A binder to this site on a bacterial DUF892 family protein has to accommodate acidic side chains, small nonpolar patches and exposed backbone side by side. Covering the nonpolar groups is favorable, but polar groups that lose their water in the process need new partners. The binder here is a nanobody, and residues are numbered sequentially along each chain.

Target sequence: MPLDIDSLTEYLNDHLGGAAGATDLLRRRLDEGRGNDELAELLAGIETHRTHLEELMAELGISHSVVRQTVGWVGERMAQLKLKGEALRDDGVRDLLELESLSIGVHGKQRLWLALAEIRGTHPALEALDLEWLIASGEEQQATVERHRLAAVRRAFANADG

Starting nanobody: QLQLVESGGGLVQPGGSLRLSCEASGSTFGIDVRAWYRQAPGKQRELVAWILSGGRTNYADSVKGRFTISRDNAKNTVYLQMNSLRPEDTAIYYCAAWQRVGSYVSQHWGKGTPVTVSS

Co-folded model of the target and the binder:
């Protein structure tokens, strides 16, 4: 079964852009003192997944061209939420929208791994990839983001004195 | 038309060694991956070792430290050096190549060379 490498390249690059968005968002949050050890571990986990994606792309013969600066549909949604949050005066709602942007990113990444599992037999690089580990660790990342997102909901809308 | 021909299989005792060869001929432009697979009777074909056009190699866990994939680009040939062979290595070994032509990468397979590890 021939592998449509051009279509796969576009798909992988779209997700690589989303991964870059997620790591940039987390790194900025940590640099600004708005993170904790759990979010630092999340960043490291996402960076590990990004490394696996980059290694897969290299093994497939896919180069990272300058023209590949699109963020894709996942990255576009993340960017729109981040821009909307930056325009807000209320730090609580801005914080929530940042975490919702991150949630979109980690959920999109999970869909990537699940999609690659369906074509595992088409190329040795896909067969060698530890998709079971990537999927399981991605589920943990999603759970971590959700806990932080729900806490941000409470901070934004349900203050302790209200 | 890309053609792949394996050679070097045979009967060998446990602990022995064999060297498999796979020569590519015909339309060899665009090959980015060369690989060895094996299929034991009644089992699914499994990846054993692969090598990228730039030379990076990968191996299945079951053969790491015992098998070595290498290549000779001047002869369009890849090799699989199999050392410390075990009865569970008994299989038909297939050479495979992934070749990019336009928007697609297509798989090409040799006919296979049998390897039997038995006392």
């Amino acid at each position: 079964m021939p592998l449509d490498i051009d279509s796969l390249t576009e798909y992988l690059n779209d997700h690589l852009g989303g991964a870059a968005g997620a790591t940039d968002l987390l790194r900025r949050r940590l640099d600004e003192g708005r993170g904790n050890d759990e979010l630092a571990e999340l960043l490291a986990g996402i960076e590990t997944h990004r490394t696996h994606l980059e290694e897969l792309m290299a093994e497939l013969g896919i180069s990272h061209s300058v023209v590949r600066q699109t963020v894709g549909w996942v990255g576009e949604r993340m960017a729109q939420l981040k821009l909307k949050g930056e325009a807000l005066r209320d730090d609580g709602v801005r914080d929530l929208l940042e975490l919702e942007s991150l949630s979109i990113g980690v959920h999109g990444k999970q869909r990537l791994w699940l999609a690659l599992a369906e074509i595992r037999g088409t190329h040795p690089a896909l067969e060698a990839l530890d998709l079971e580990w990537l999927i399981a660790s991605g589920e943990e990342q999603q759970a971590t983001v959700e806990r932080h997102r729900l806490a941000a909901v409470r901070r934004a809308f349900a203050n302790a004195d209200g | 038309q890309l053609q792949l021909v394996e050679s070097g299989g045979g009967l060998v005792q446990p602990g022995g060694s064999l060297r498999l060869s796979c020569e590519a001929s015909g339309s060899t432009f665009g090959i980015d991956v060369r690989a060895w697979y094996r299929q034991a009777p009644g089992k699914q074909r499994e990846l054993v070792a692969w090598i990228l056009s730039g030379g990076r190699t990968n191996y299945a866990d079951s053969v790491k430290g015992r098998f070595t994939i290498s290549r000779d680009n001047a002869k369009n040939t890849v090799y699989l050096q199999m050392n410390s062979l075990r009865p569970e290595d008994t299989a038909i070994y297939y050479c495979a190549a992934w070749q990019r032509v336009g928007s697609y990468v297509s798989q090409h397979w040799g006919k296979g060379t049998p390897v039997t590890v038995s006392s």

Every structure and outcome below reflects how a predictive model sees the interface, and none comes from a laboratory measurement. Each step mutates the incumbent, the best design so far, and is compared with it.

## Step 1: Val33Leu and Gly102Tyr

Val33Leu enlarges a CDR1 residue that rests on target Pro124, while Gly102Tyr adds a ring at a CDR3 position with no consistent target contact. Predicted affinity decreases sharply, and the starting design remains the incumbent. The variant cannot be placed reliably on the target. Crowding near target Pro124 or loss of glycine's backbone freedom could be responsible.

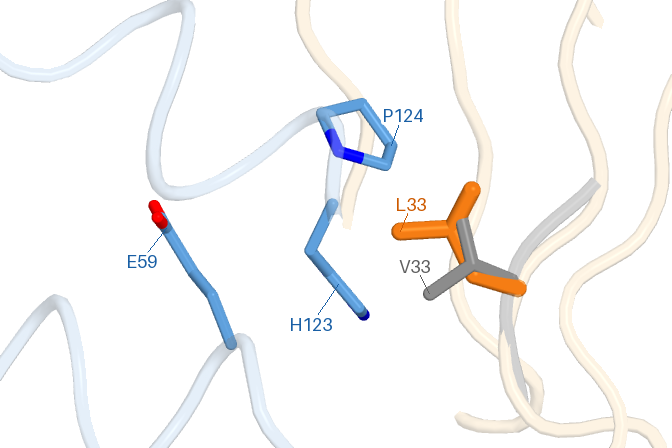
Val33Leu near target Glu59, His123 and Pro124, with the old side chain in gray, the new one in orange and target residues in blue. Each close-up shows one of several predicted models, with close polar atoms joined by dashes; the discussion ignores those that don't recur across predictions.

## Step 2: Ser103Leu

Ser103Leu replaces a CDR3 serine that hydrogen-bonds to target Asp6 and pairs its backbone with that of target Ile5. The variant is a far poorer predicted binder and is set aside. No dependable binding mode emerges, plausibly because leucine puts nonpolar bulk beside a carboxylate and disturbs the backbone pairing.

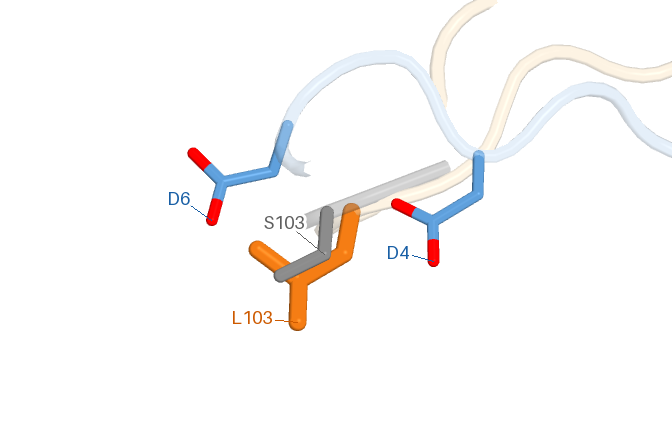
Ser103Leu beside target Asp4 and Asp6.

## Step 3: Asp32Trp

Binder Asp32, in CDR1, only grazes target Leu60 and His123. Asp32Trp comes out far behind in the prediction and is not kept. With the new complex uncertain, contacts cannot explain the loss, although the large indole may not fit or may reshape the loop.

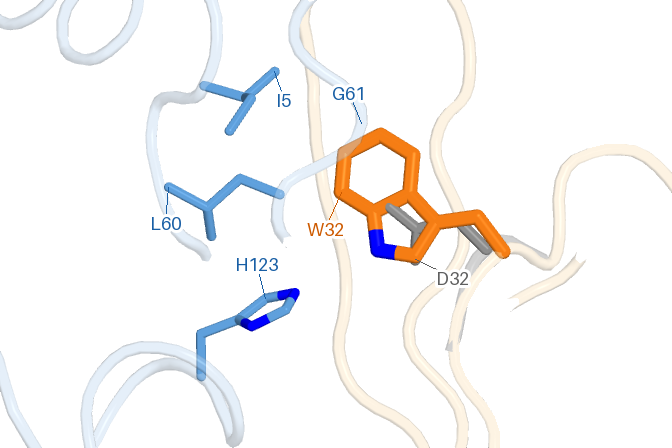
Asp32Trp, overlaid on the incumbent's pose, with target Ile5, Leu60, Gly61 and His123.

## Step 4: Arg56Tyr and Tyr104Phe

Arg56Tyr replaces a CDR2 arginine that forms a salt bridge with target Glu59, and Tyr104Phe removes the hydroxyl from a CDR3 ring lying against target Pro2 and Asp4. The pair underperforms in silico, so the incumbent stands. Both new rings retain the earlier packing, but the salt bridge is gone. That loss is a possible cause, though it cannot be separated from the missing hydroxyl.

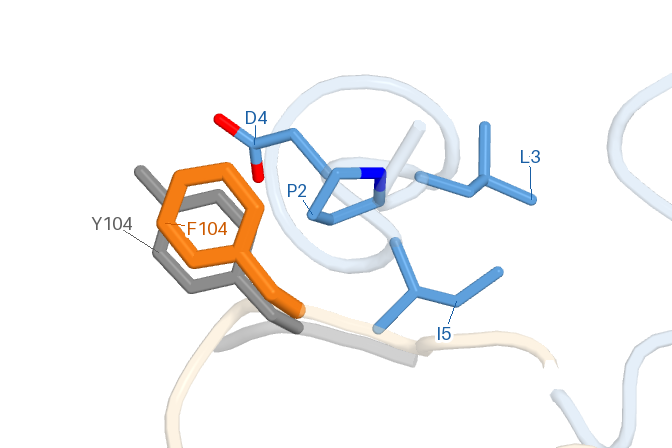
Tyr104Phe with target Pro2, Leu3, Asp4 and Ile5.

## Step 5: Trp50Arg and Ser106His

Trp50Arg changes a CDR2 residue that sits against target Glu59 and Pro124, and Ser106His changes a CDR3 residue that scarcely reaches target Pro2. Together they are expected to reduce affinity, and neither is retained. Binder His106 now meets target Pro2. Binder Arg50 hydrogen-bonds to the backbone of target Pro124 but leaves Glu59, while framework Leu47 loses contact with that proline. The new interactions may not repay the lost nonpolar packing.

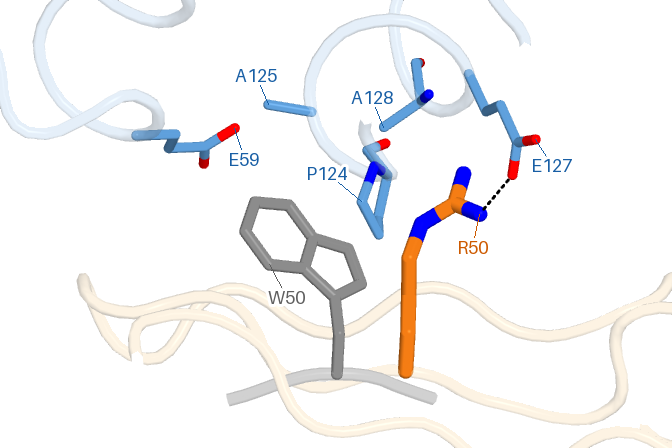
Trp50Arg among target Glu59, Pro124, Ala125, Glu127 and Ala128.

## Step 6: Arg100Lys and Ser103Asn

Arg100Lys and Ser103Asn alter CDR3 partners of target Asp6, which forms a salt bridge with the arginine and a hydrogen bond with the serine. Both binder residues also contact target Ile5. Predicted affinity falls steeply, and the pair is dropped. The model finds no convincing pose. Charge and polarity are conserved, which suggests that shape matters at one or both positions.

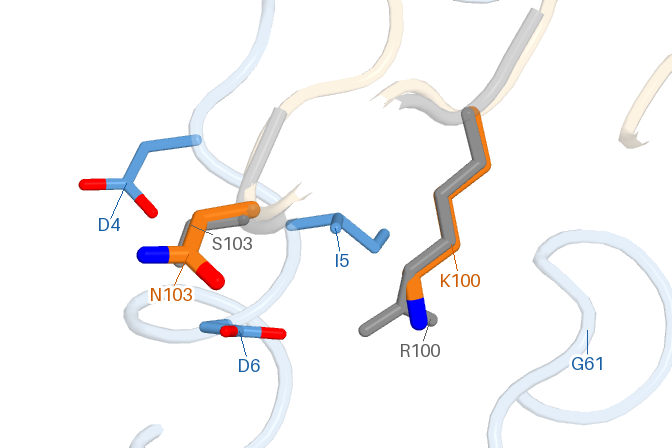
Ser103Asn and Arg100Lys near target Asp4, Ile5, Asp6 and Gly61.

## Step 7: Tyr104Asn

Tyr104Asn exchanges the ring covering target Pro2 and Asp4 for a short amide. This mutation alone gives a much poorer predicted binder and is discarded. Its placement is unresolved, but asparagine is probably too short to supply the same packing along the target's N-terminal segment.

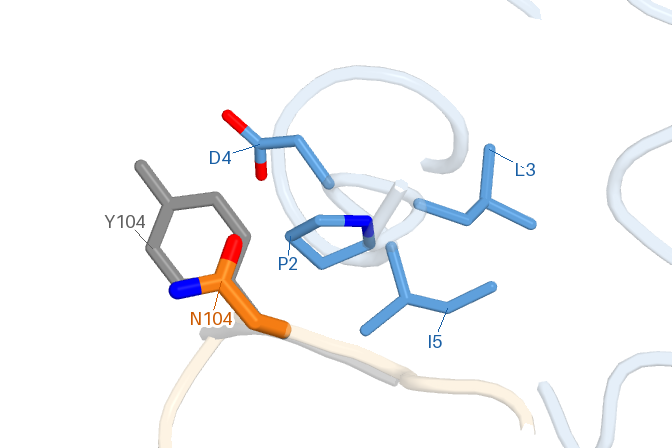
Tyr104Asn alongside target Pro2, Leu3, Asp4 and Ile5.

## Step 8: Val33Tyr

Val33Tyr puts an aromatic ring in place of the valine touching target Pro124. It underperforms badly in silico, leaving the incumbent unchanged. No reliable complex is obtained. Limited room at this position would account for the result and would also fit step 1.

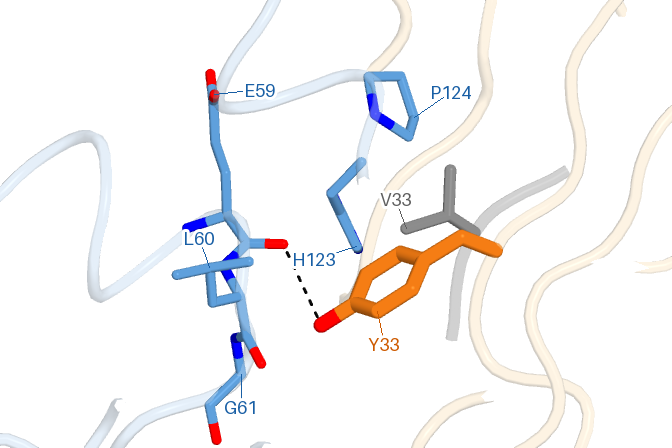
Val33Tyr with target Glu59, Leu60, Gly61, His123 and Pro124.

## Step 9: Arg56Phe and Ser103Glu

Arg56Phe replaces the salt-bridge partner of target Glu59, and Ser103Glu replaces the serine bonded to target Ile5 and Asp6. The combination is expected to reduce affinity greatly and is not carried forward. The binding geometry is again undetermined. Repulsion between binder Glu103 and target Asp6 is a reasonable suspect, although the phenylalanine may contribute.

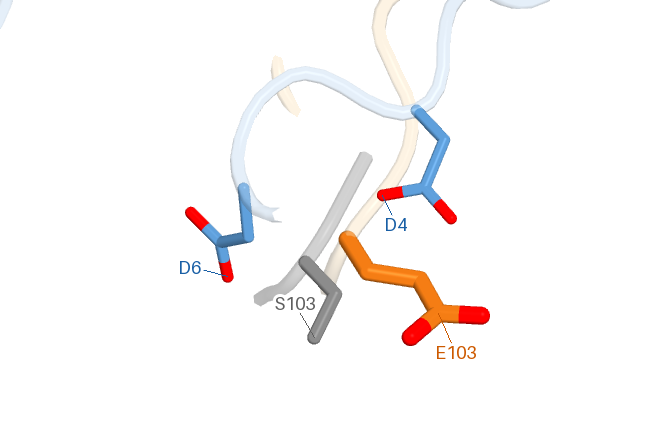
Ser103Glu next to target Asp4 and Asp6.

## Step 10: Asn58Ser and Val105Trp

Asn58Ser shortens a CDR2 residue in marginal contact with target Glu59. Val105Trp enlarges a CDR3 residue that leans on target Ile5 and pairs with the backbone of target Leu3. The variant comes out behind in the prediction, and the incumbent holds. Binder Ser58 stays peripheral, whereas Trp105 keeps the backbone bond and touches target Leu3, Ile5, Leu60 and His123. Binder Tyr104 also gains contact with target Leu3. These added contacts do not explain the decline.

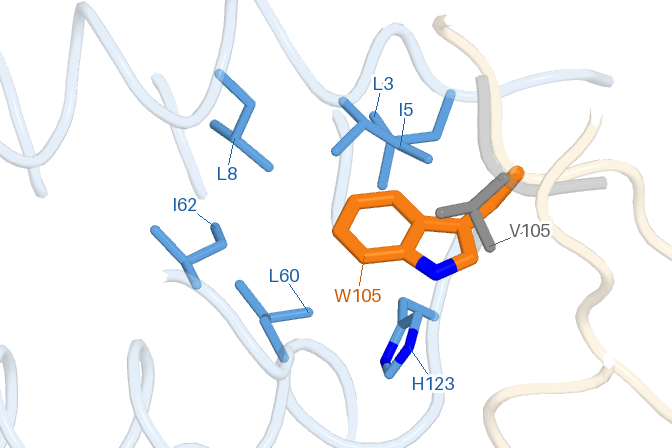
Val105Trp among target Leu3, Ile5, Leu8, Leu60, Ile62 and His123.

## Step 11: Trp98Ser and Gln107Asn

Trp98Ser and Gln107Asn shorten CDR3 residues that each hydrogen-bond to the backbone of target Thr122. The tryptophan also covers target His123 and Pro124. A large decrease in predicted affinity follows, and both mutations are left behind. No trustworthy pose remains, possibly because the shorter side chains cannot reach that backbone or replace the indole's surface.

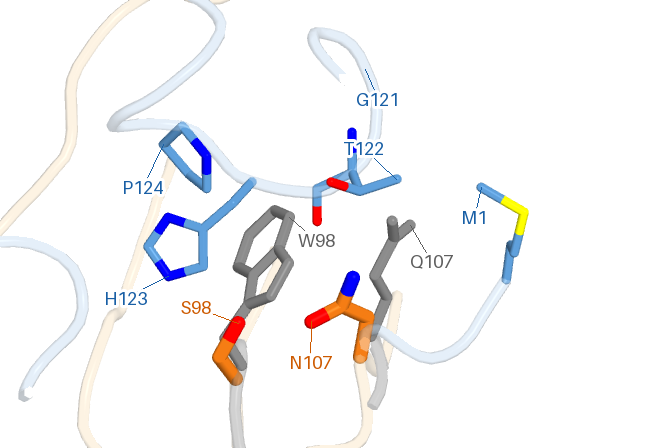
Trp98Ser and Gln107Asn, overlaid on the incumbent's pose, with target Met1, Gly121, Thr122, His123 and Pro124.

## Step 12: Trp50Phe

Trp50Phe substitutes a smaller ring for the indole against target Glu59 and Pro124. Predicted affinity increases, and the variant becomes the incumbent. Binder Phe50 preserves those contacts and adds target Ala125. The compact ring probably seats better on this patch, while keeping the nonpolar character that arginine lacks.

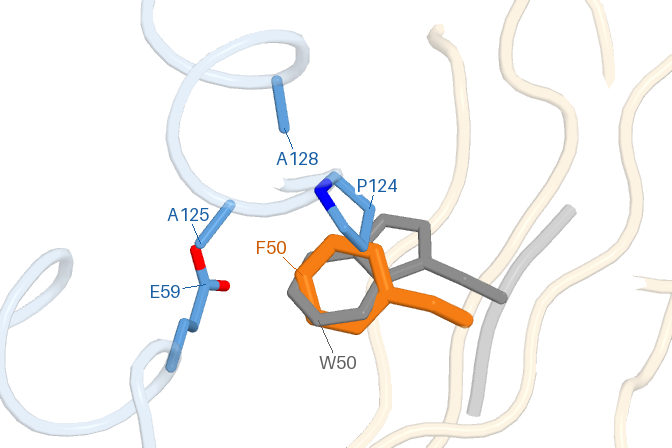
Trp50Phe with target Glu59, Pro124, Ala125 and Ala128.

## Step 13: Val105Thr and Ser106Tyr

On the Phe50 design, Val105Thr adds polarity to the residue that touches target Ile5 and bonds to the backbone of target Leu3. Ser106Tyr enlarges the serine at the edge of target Pro2. The result is a better predicted binder, and both mutations are carried forward. Binder Thr105 keeps the backbone bond and shifts its packing to target Leu3, which binder Tyr104 now also touches, while Tyr106 lies against target Pro2. A closer fit along the target's N-terminus is the likely gain, but neither mutation can be credited alone.

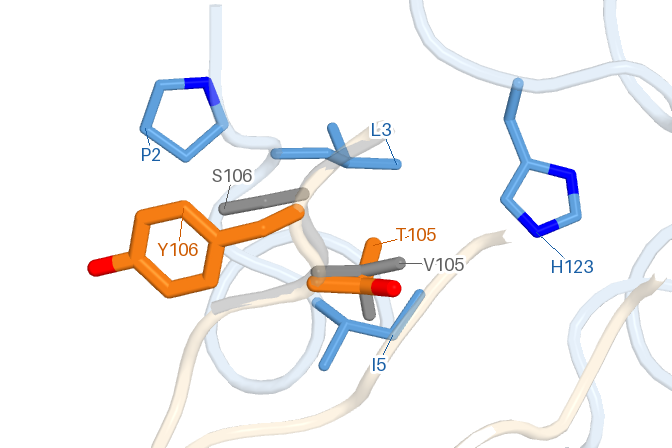
Val105Thr and Ser106Tyr beside target Pro2, Leu3, Ile5 and His123.

## Step 14: Arg34Met and Tyr106Trp

Arg34Met removes a CDR1 charge that has no persistent target contact, and Tyr106Trp broadens the ring on target Pro2. The pair outperforms the incumbent in silico and replaces it. Binder Met34 still makes no steady contact, Trp106 stays on the proline, and Ser103 loses its side-chain hydrogen bond to target Asp6. The contacts offer no clear explanation, though the indole may cover the proline better or methionine may act within the nanobody.

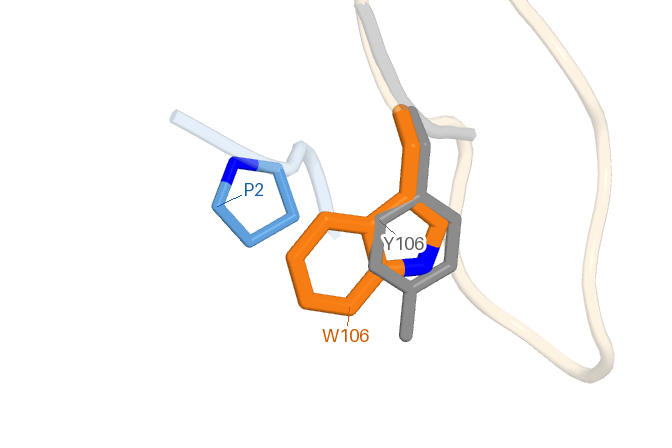
Tyr106Trp with target Pro2.

## Step 15: Arg56Ile and Tyr104Lys

Arg56Ile changes a residue that now rests on target Ala58 and Glu59 without a salt bridge. Tyr104Lys replaces the ring spanning target Pro2, Leu3 and Asp4. Predicted affinity is essentially unchanged, so the incumbent stays. Binder Ile56 touches only target Ala58, while Lys104 retains the tyrosine's contacts. Lysine's long chain may provide packing that asparagine cannot, although the two mutations could also offset each other.

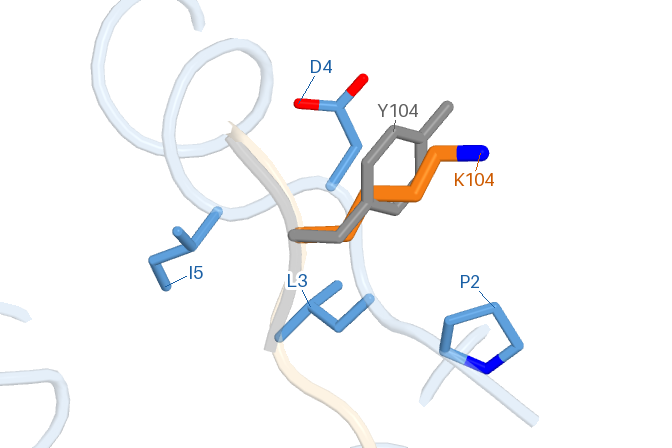
Tyr104Lys along target Pro2, Leu3, Asp4 and Ile5.

## The resulting design and the site's preferences

The best design overall comes from step 14. It carries Arg34Met, Trp50Phe, Val105Thr and Ser106Trp, has a confidently modelled interface, and is a far better predicted binder than the start.

Final nanobody: QLQLVESGGGLVQPGGSLRLSCEASGSTFGIDVMAWYRQAPGKQRELVAFILSGGRTNYADSVKGRFTISRDNAKNTVYLQMNSLRPEDTAIYYCAAWQRVGSYTWQHWGKGTPVTVSS

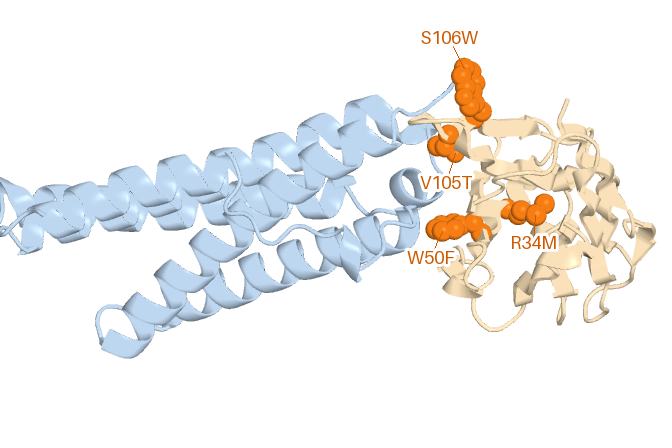
The final complex, with the target in pale blue, the binder in pale orange and side chains that differ from the start as orange spheres.

The predictions favor a CDR3 that runs along the target's N-terminal segment, with binder residues 103 and 105 pairing backbone to backbone with target Leu3, Ile5 and Asp6. The preferred binder side chains are arginine at 100 for the salt bridge to target Asp6, a small serine at 103, an aromatic or long residue at 104, and a compact threonine at 105 together with a large aromatic at 106 over target Pro2.

Around target Pro124, the predictions favor nonpolar packing from binder Leu47, Phe50 and Trp98, with phenylalanine preferred to tryptophan at 50. Hydrogen bonds border this patch, from binder Trp98 to the backbone of target Thr122, binder Tyr37 to target Glu127, and binder Asn58 to target Glu59. A salt bridge from binder position 56 appears dispensable in the final design.

The binder changes to avoid are large aromatics at 32 or 33, bulk at 103 and a short polar residue at 104. Shortening Trp98, replacing Arg100, and placing arginine at 50 or tryptophan at 105 also look unfavorable in the predictions, although each is seen only alongside another mutation.